The target is a bacterial glutaredoxin domain-containing protein.

Target sequence: MNIKIFTAPHCVYCRMTKRFLDMHKVRYEEINVMESKKGYEEMVKKSHQSGVPVVEVGEHIFVGFHTTELAKALGINRSLVEKIKAKIKRKHKD

Starting nanobody, numbered sequentially along the chain: QVQLVESGGGLVQAEGSLRLSCLVSGDVPLLPILGWYRQAPGKQREFVARINYYDDTKYADSVRGRFTISKDNSKKTLYLQMGSLQPEDTAVYYCRLESIRSYWGQGTQVTVSS

Co-folded model of the target and the binder:
Amino acid sequence: MNIKIFTAPHCVYCRMTKRFLDMHKVRYEEINVMESKKGYEEMVKKSHQSGVPVVEVGEHIFVGFHTTELAKALGINRSLVEKIKAKIKRKHKD
Amino acid sequence: QVQLVESGGGLVQAEGSLRLSCLVSGDVPLLPILGWYRQAPGKQREFVARINYYDDTKYADSVRGRFTISKDNSKKTLYLQMGSLQPEDTAVYYCRLESIRSYWGQGTQVTVSS
Repeated sequence: MNIKIFTAPHCVYCRMTKRFLDMHKVRYEEINVMESKKGYEEMVKKSHQSGVPVVEVGEHIFVGFHTTELAKALGINRSLVEKIKAKIKRKHKD
Repeated sequence: QVQLVESGGGLVQAEGSLRLSCLVSGDVPLLPILGWYRQAPGKQREFVARINYYDDTKYADSVRGRFTISKDNSKKTLYLQMGSLQPEDTAVYYCRLESIRSYWGQGTQVTVSS
């Protein structure tokens, strides 16, 4: 299963999404769209918009920070997802 | 919030030129697509031109070759240079900023007389 995340520097929701994937030990390719024009074009083509983050899971595209929908696509336990989402939000407050 | 304020509209004779500006302020999203749309009386709002983060542009067929979109990031301003204007170009012109969501300006009137 091919998993990609399209990101940009200083993107809060990108960091939160990566942390969610990392905590669930999901392997993914990260594409920085501010450093790769090809990556930017790919993201826009697949998601039909230009904002980050965008997560590709197989043939599915998730725009923005949507960990519940992403967890469903990845087969991750929903009650655990809510606990992890709370931890991510607490660390973001730093 | 993002604010978009258009300016530079007015009355111009056919075959004339006009430059529209759109000042962008507030919490501007990363990687925005900036664009111009227009709406003539009794018609639907239609796409005119857009420019992305990498300065790639796209134009409606009706304006290609006559209009030029550009931006100045240091001035936070989007421009539309309109040349060879015709009465059919008469409309309210709107600035749009698009990322995950869209923001619109209040519009500026362009009137082209024969």

All structures and outcomes here are computed predictions, not measurements.

## Round 1: position 58

Mutating the nanobody's lysine 58 to glutamate, in CDR2, is predicted to strengthen binding. Neither side chain holds a steady contact with the target, so contacts do not explain the gain. The charge reversal may suit the lysine-rich target at longer range. Glu58 joins the running best.

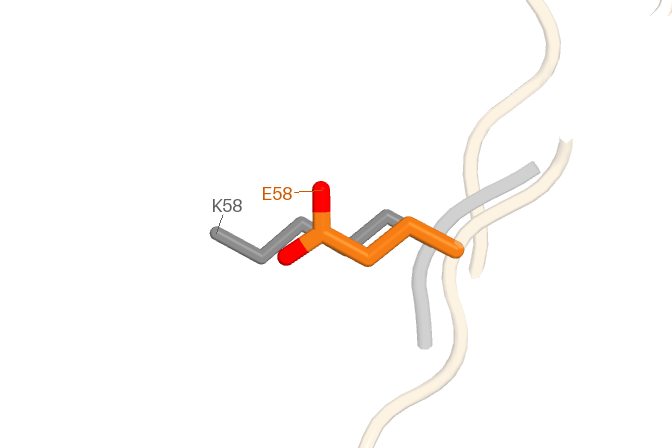
Lysine 58 to glutamate, with no target residue close enough to draw; close-ups show the old side chain in gray, the new in orange and target residues in blue. Each close-up shows one of several predicted models, with close polar atoms joined by dashes; only those that persist from model to model count as bonds in the text.

## Round 2: position 54

With tyrosine 54 changed to aspartate in CDR2, predicted affinity is much lower. The tyrosine hydrogen-bonds to the target's backbone at Val33, Met34 and Lys37, and lies against Lys37 and Tyr40. The variant cannot be placed reliably, probably because a short carboxylate replaces neither the ring's surface nor the hydroxyl's reach.

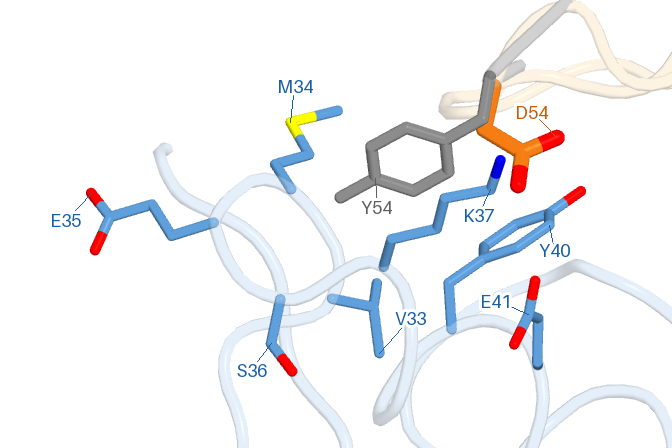
Tyrosine 54 to aspartate, laid onto the earlier pose, near target Val33, Met34, Lys37 and Tyr40.

## Round 3: position 53

Next door, tyrosine 53 to proline has a negative predicted effect. Tyrosine rests against the target's Met34 and Tyr40, whereas proline keeps only Tyr40. The nanobody's Leu30 also loses Met34, so poorer coverage of that methionine is a likely cost.

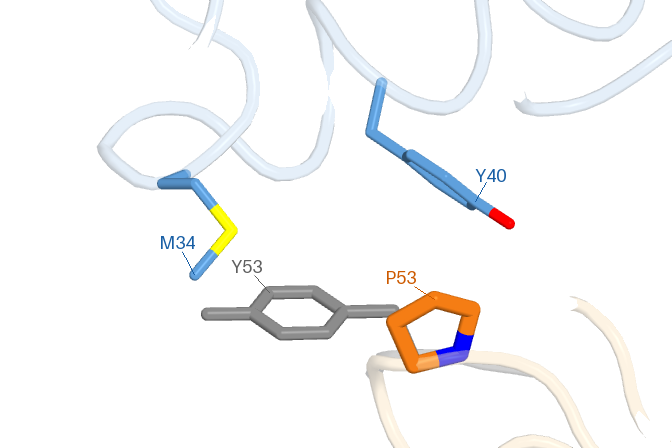
Tyrosine 53 to proline, with target Met34 and Tyr40.

## Round 4: position 100

In CDR3, isoleucine 100 to phenylalanine leaves predicted affinity about the same. Isoleucine sits against the target's Gly51 and Val63, and the ring extends this to Gln49, Val52 and Gly64. A wider footprint alone does not appear to help, and the running best keeps isoleucine.

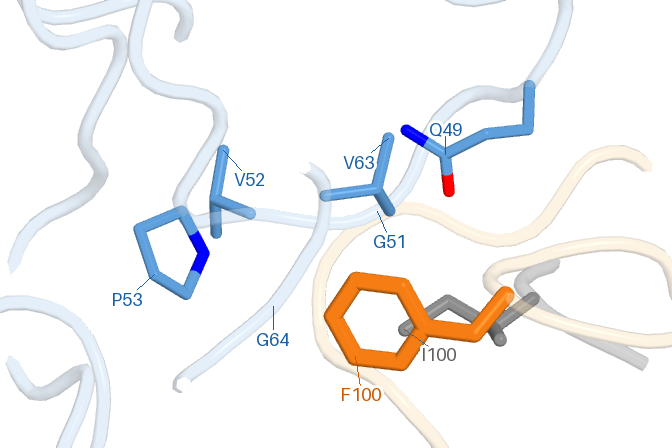
Isoleucine 100 to phenylalanine, with target Gln49, Gly51, Val52, Val63 and Gly64.

## Round 5: position 100

The predicted effect of isoleucine 100 to valine is neutral. The shorter side chain gives up the target's Gly51 but retains Val63, suggesting that this spot tolerates hydrophobic residues of different sizes. Isoleucine stays.

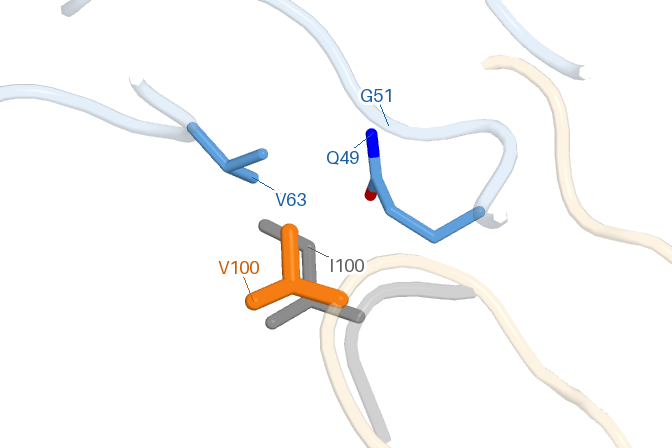
Isoleucine 100 to valine, with target Gln49, Gly51 and Val63.

## Round 6: position 31

Leucine 31 to alanine, in CDR1, is predicted to weaken binding. Leucine nestles among the target's Val33, Met34 and Val52, while its backbone hydrogen-bonds to Ser50. Alanine keeps only that bond. Elsewhere, the nanobody's Leu30 reaches target Ala8, and its Ile33 and Glu98 gain backbone hydrogen bonds to Ser50, apparently without making up for the lost packing.

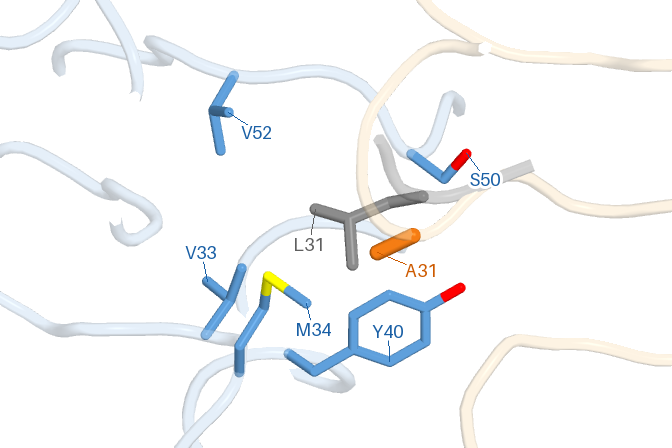
Leucine 31 to alanine, with target Val33, Met34, Ser50 and Val52.

## Round 7: position 30

Predicted affinity is lower for leucine 30 to asparagine, also in CDR1. Leucine touches the target's Cys11 and Met34. Asparagine retains Met34 and hydrogen-bonds to the backbone of target Pro9, but lets go of Cys11. These sulfur-containing side chains seem better served by a nonpolar partner.

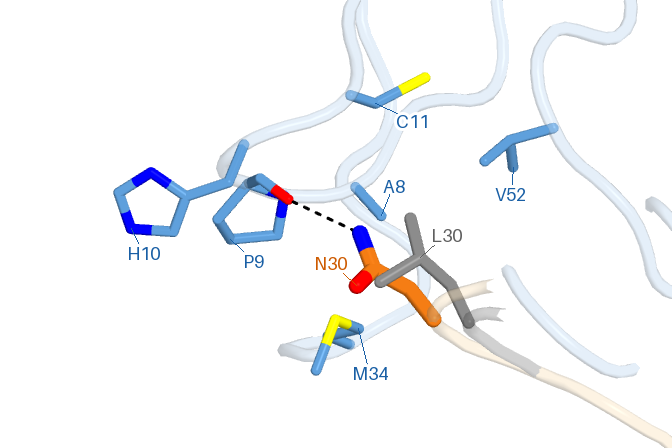
Leucine 30 to asparagine, with target Pro9, Cys11 and Met34.

## Round 8: position 52

Changing asparagine 52 to tryptophan in CDR2 has a strongly negative predicted effect. Asparagine lies against the target's Tyr40, and with tryptophan the complex has no dependable predicted arrangement. The bulky indole may not fit there.

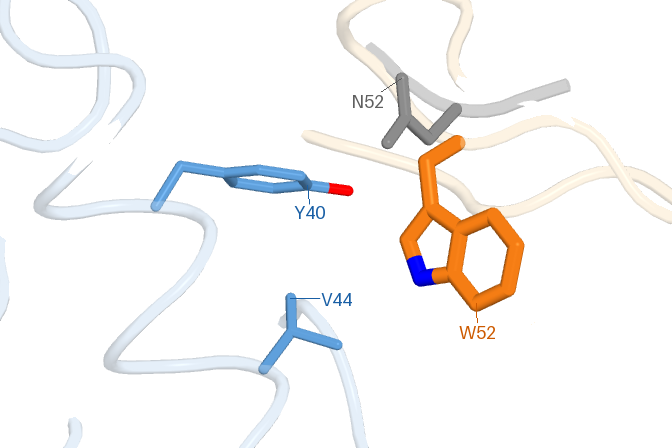
Asparagine 52 to tryptophan, with target Tyr40 and Val44.

## Round 9: position 52

Asparagine 52 to serine lowers predicted affinity. Serine still touches the target's Tyr40, so the contacts offer no clear explanation. With both a larger and a smaller residue faring worse, asparagine's size or amide may suit this spot particularly well.

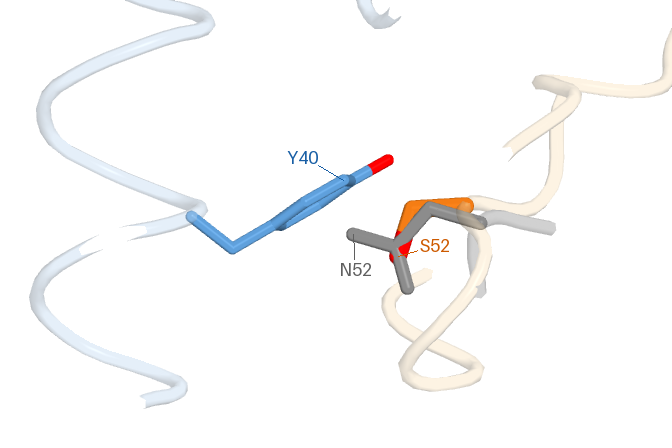
Asparagine 52 to serine, with target Tyr40.

## Round 10: position 31

For leucine 31 to methionine, the predicted effect is negative. Methionine preserves the packing with the target's Val33, Met34 and Val52 and the backbone bond to Ser50, and also reaches Tyr40. No lost contact accounts for the result, though the flexible chain may fit less snugly than branched leucine.

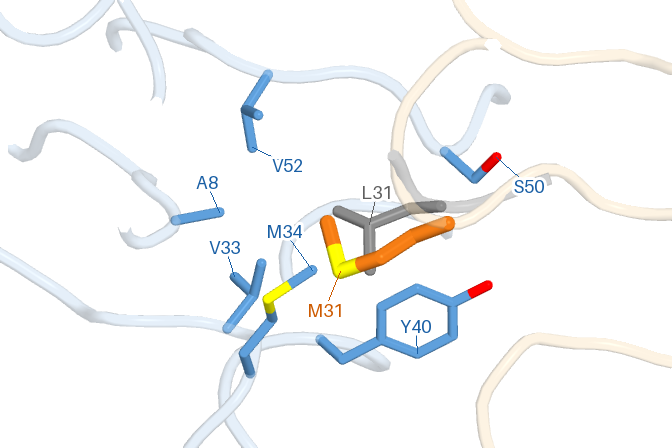
Leucine 31 to methionine, with target Val33, Met34, Tyr40, Ser50 and Val52.

## Round 11: position 99

Serine 99 to leucine, in CDR3, is predicted to weaken binding. Serine only grazes the target's Gln49, Ser50 and Gly51, and leucine finds no lasting partner. The added hydrophobic bulk may be left exposed or may disturb the nanobody's loop.

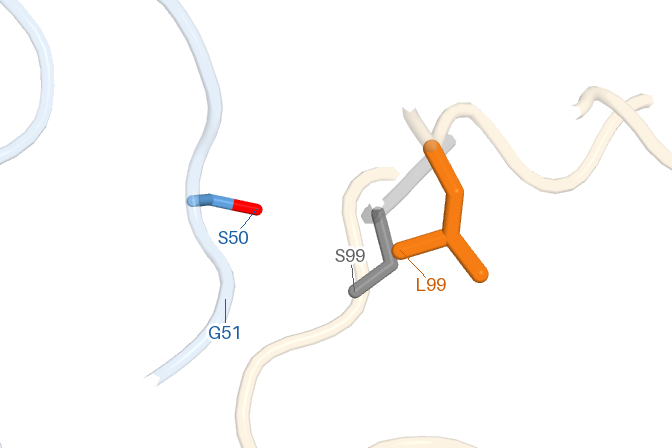
Serine 99 to leucine, with target Ser50 and Gly51.

## Round 12: position 56

Predicted affinity is far lower with aspartate 56 mutated to glycine in CDR2. Aspartate forms a salt bridge with the target's Lys37, though it also sits near the like-charged Glu41. The glycine variant yields no trustworthy binding geometry. Losing the salt bridge and loosening the loop could both contribute.

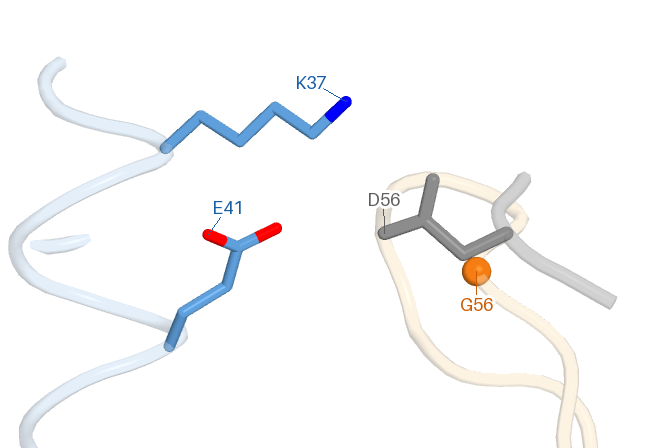
Aspartate 56 to glycine, with target Lys37 and Glu41.

## Round 13: position 54

Tyrosine 54 to alanine is predicted to weaken binding sharply. As with aspartate, the variant's position on the target is uncertain. A methyl group can neither hydrogen-bond to the target's backbone nor cover Lys37 and Tyr40, which suggests that the earlier loss involves more than an unwelcome charge.

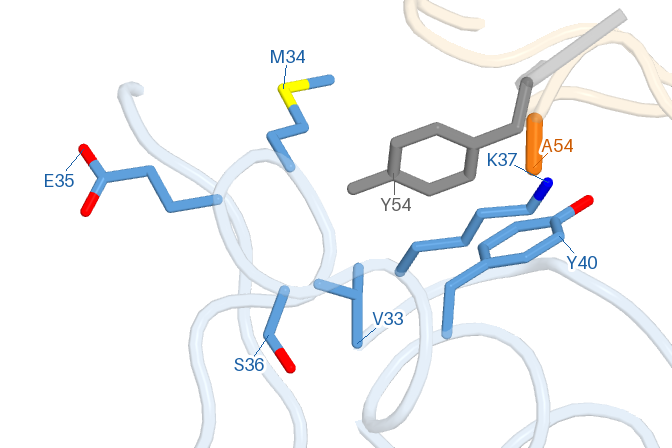
Tyrosine 54 to alanine, laid onto the earlier pose, near target Val33, Met34, Lys37 and Tyr40.

## Round 14: position 100

With isoleucine 100 changed to methionine, predicted affinity is higher. Methionine keeps the target's Gly51 and Val63 and adds Val52 and Gly64. Phenylalanine reaches these too without benefit, so the gain may come from how a flexible chain settles against this surface. Met100 is carried forward with Glu58.

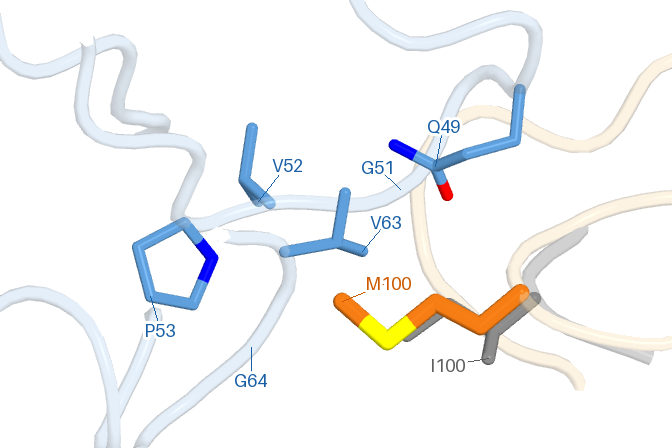
Isoleucine 100 to methionine, with target Gly51, Val52, Val63 and Gly64.

## Round 15: position 56

Aspartate 56 to serine has a negative predicted effect. The salt bridge disappears, and serine merely brushes the target's Lys37 and Glu41. The nanobody's Leu30 loses target Met34, while its Glu98 gains a backbone hydrogen bond to target Ser50. Taken with glycine, this suggests that attraction to Lys37 outweighs any repulsion from Glu41.

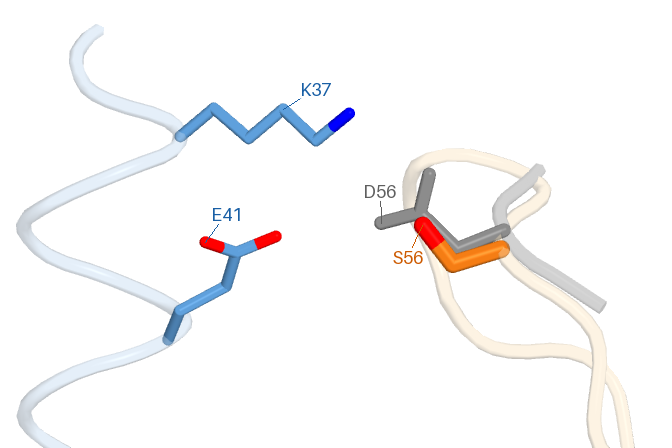
Aspartate 56 to serine, with target Lys37 and Glu41.

## Round 16: position 54

Mutating tyrosine 54 to leucine makes predicted affinity much lower. In the running best, tyrosine bonds to the backbone of target Val33 and Met34 and leans on Lys37 and Tyr40. Leucine gives no reliable docking, so hydrophobic bulk seems insufficient. None of the substitutions separates the ring's contribution from the hydroxyl's.

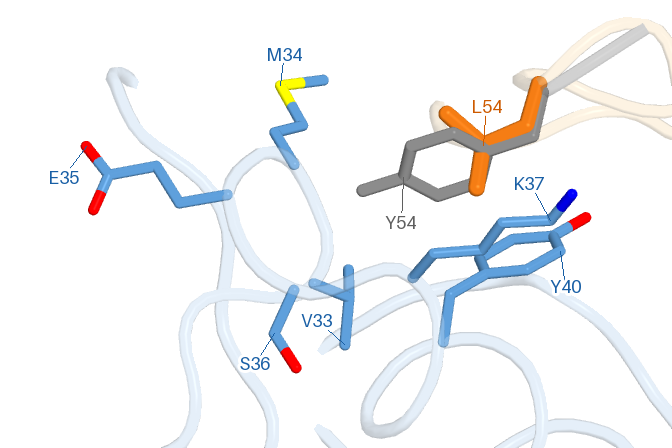
Tyrosine 54 to leucine, laid onto the earlier pose, near target Val33, Met34, Lys37 and Tyr40.

## Round 17: position 31

Leucine 31 to threonine leaves predicted affinity essentially unchanged. Of leucine's packing with target Val33, Met34, Tyr40 and Val52, only Met34 remains. Threonine keeps the backbone bond to target Ser50 and adds a hydrogen bond to that residue's backbone. The nanobody's Tyr54 also packs against and hydrogen-bonds to target Ser36, and its Glu98 gains a backbone bond to Ser50. These polar contacts may offset the lost packing. The running best keeps leucine.

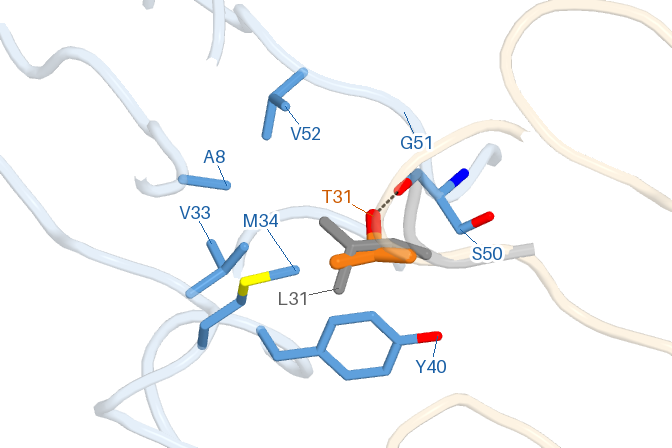
Leucine 31 to threonine, with target Val33, Met34, Tyr40, Ser50 and Val52.

## Round 18: position 98

The predicted effect of glutamate 98 to serine, in CDR3, is positive. Both residues only skim the target's Ser50, so contacts leave the gain unexplained. A small neutral side chain may be easier to accommodate at the edge of the interface. Ser98 enters the running best.

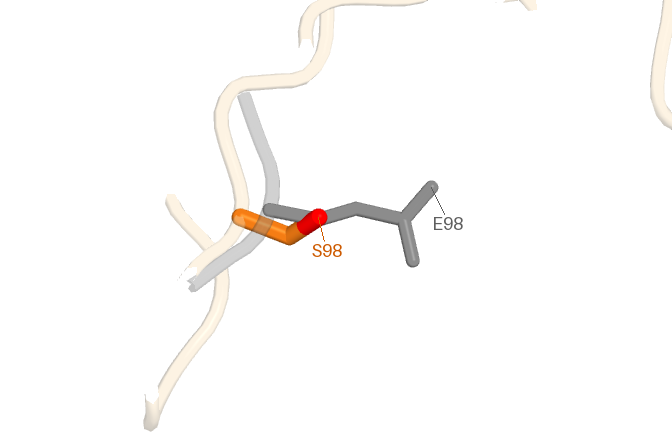
Glutamate 98 to serine, with no target residue close enough to draw.

## What the target wants

The best design overall carries lysine 58 to glutamate, glutamate 98 to serine and isoleucine 100 to methionine. Its predicted affinity is much higher than the starting nanobody's, and its interface is modelled with confidence.

Final sequence: QVQLVESGGGLVQAEGSLRLSCLVSGDVPLLPILGWYRQAPGKQREFVARINYYDDTEYADSVRGRFTISKDNSKKTLYLQMGSLQPEDTAVYYCRLSSMRSYWGQGTQVTVSS

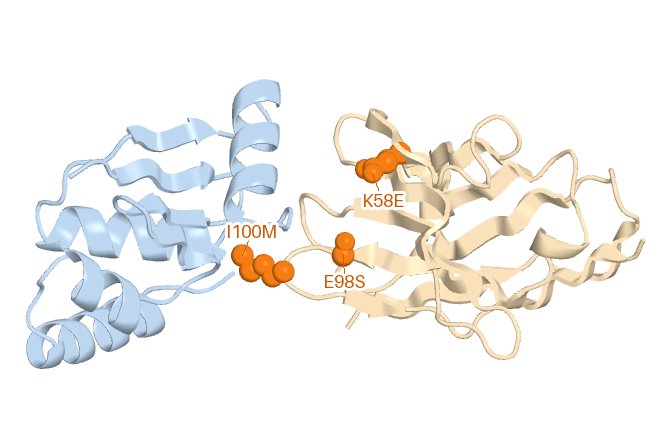
The final complex, with the target pale blue, the nanobody pale orange and side chains that differ from the start as orange spheres.

The predictions favor keeping the nanobody's CDR2 contacts intact. Tyr54 offers a ring to the target's Lys37 and Tyr40 and hydrogen bonds to the nearby backbone, while Asp56 supplies a negative charge for Lys37. Tyr53 covers the target's Met34 and Tyr40, and the modestly sized Asn52 fits against Tyr40.

In CDR1, they favor leucine at 30 for the target's Cys11 and Met34, and leucine at 31 for Val33, Met34 and Val52, with a backbone bond to Ser50. Threonine is a comparable alternative at 31. The nanobody's Ile33 also rests on Ser50 but is untested. In CDR3, flexible, hydrophobic methionine at 100 best suits the target's Gly51, Val52, Pro53, Val63 and Gly64. Serine at 98 and 99 and glutamate at 58 are preferred despite little or no direct contact.

The predictions argue most strongly against replacing Tyr54, putting tryptophan at 52 or putting glycine at 56. They also disfavor asparagine at 30, alanine or methionine at 31, serine at 52 or 56, proline at 53 and leucine at 99. Touching more of the target does not by itself raise predicted affinity.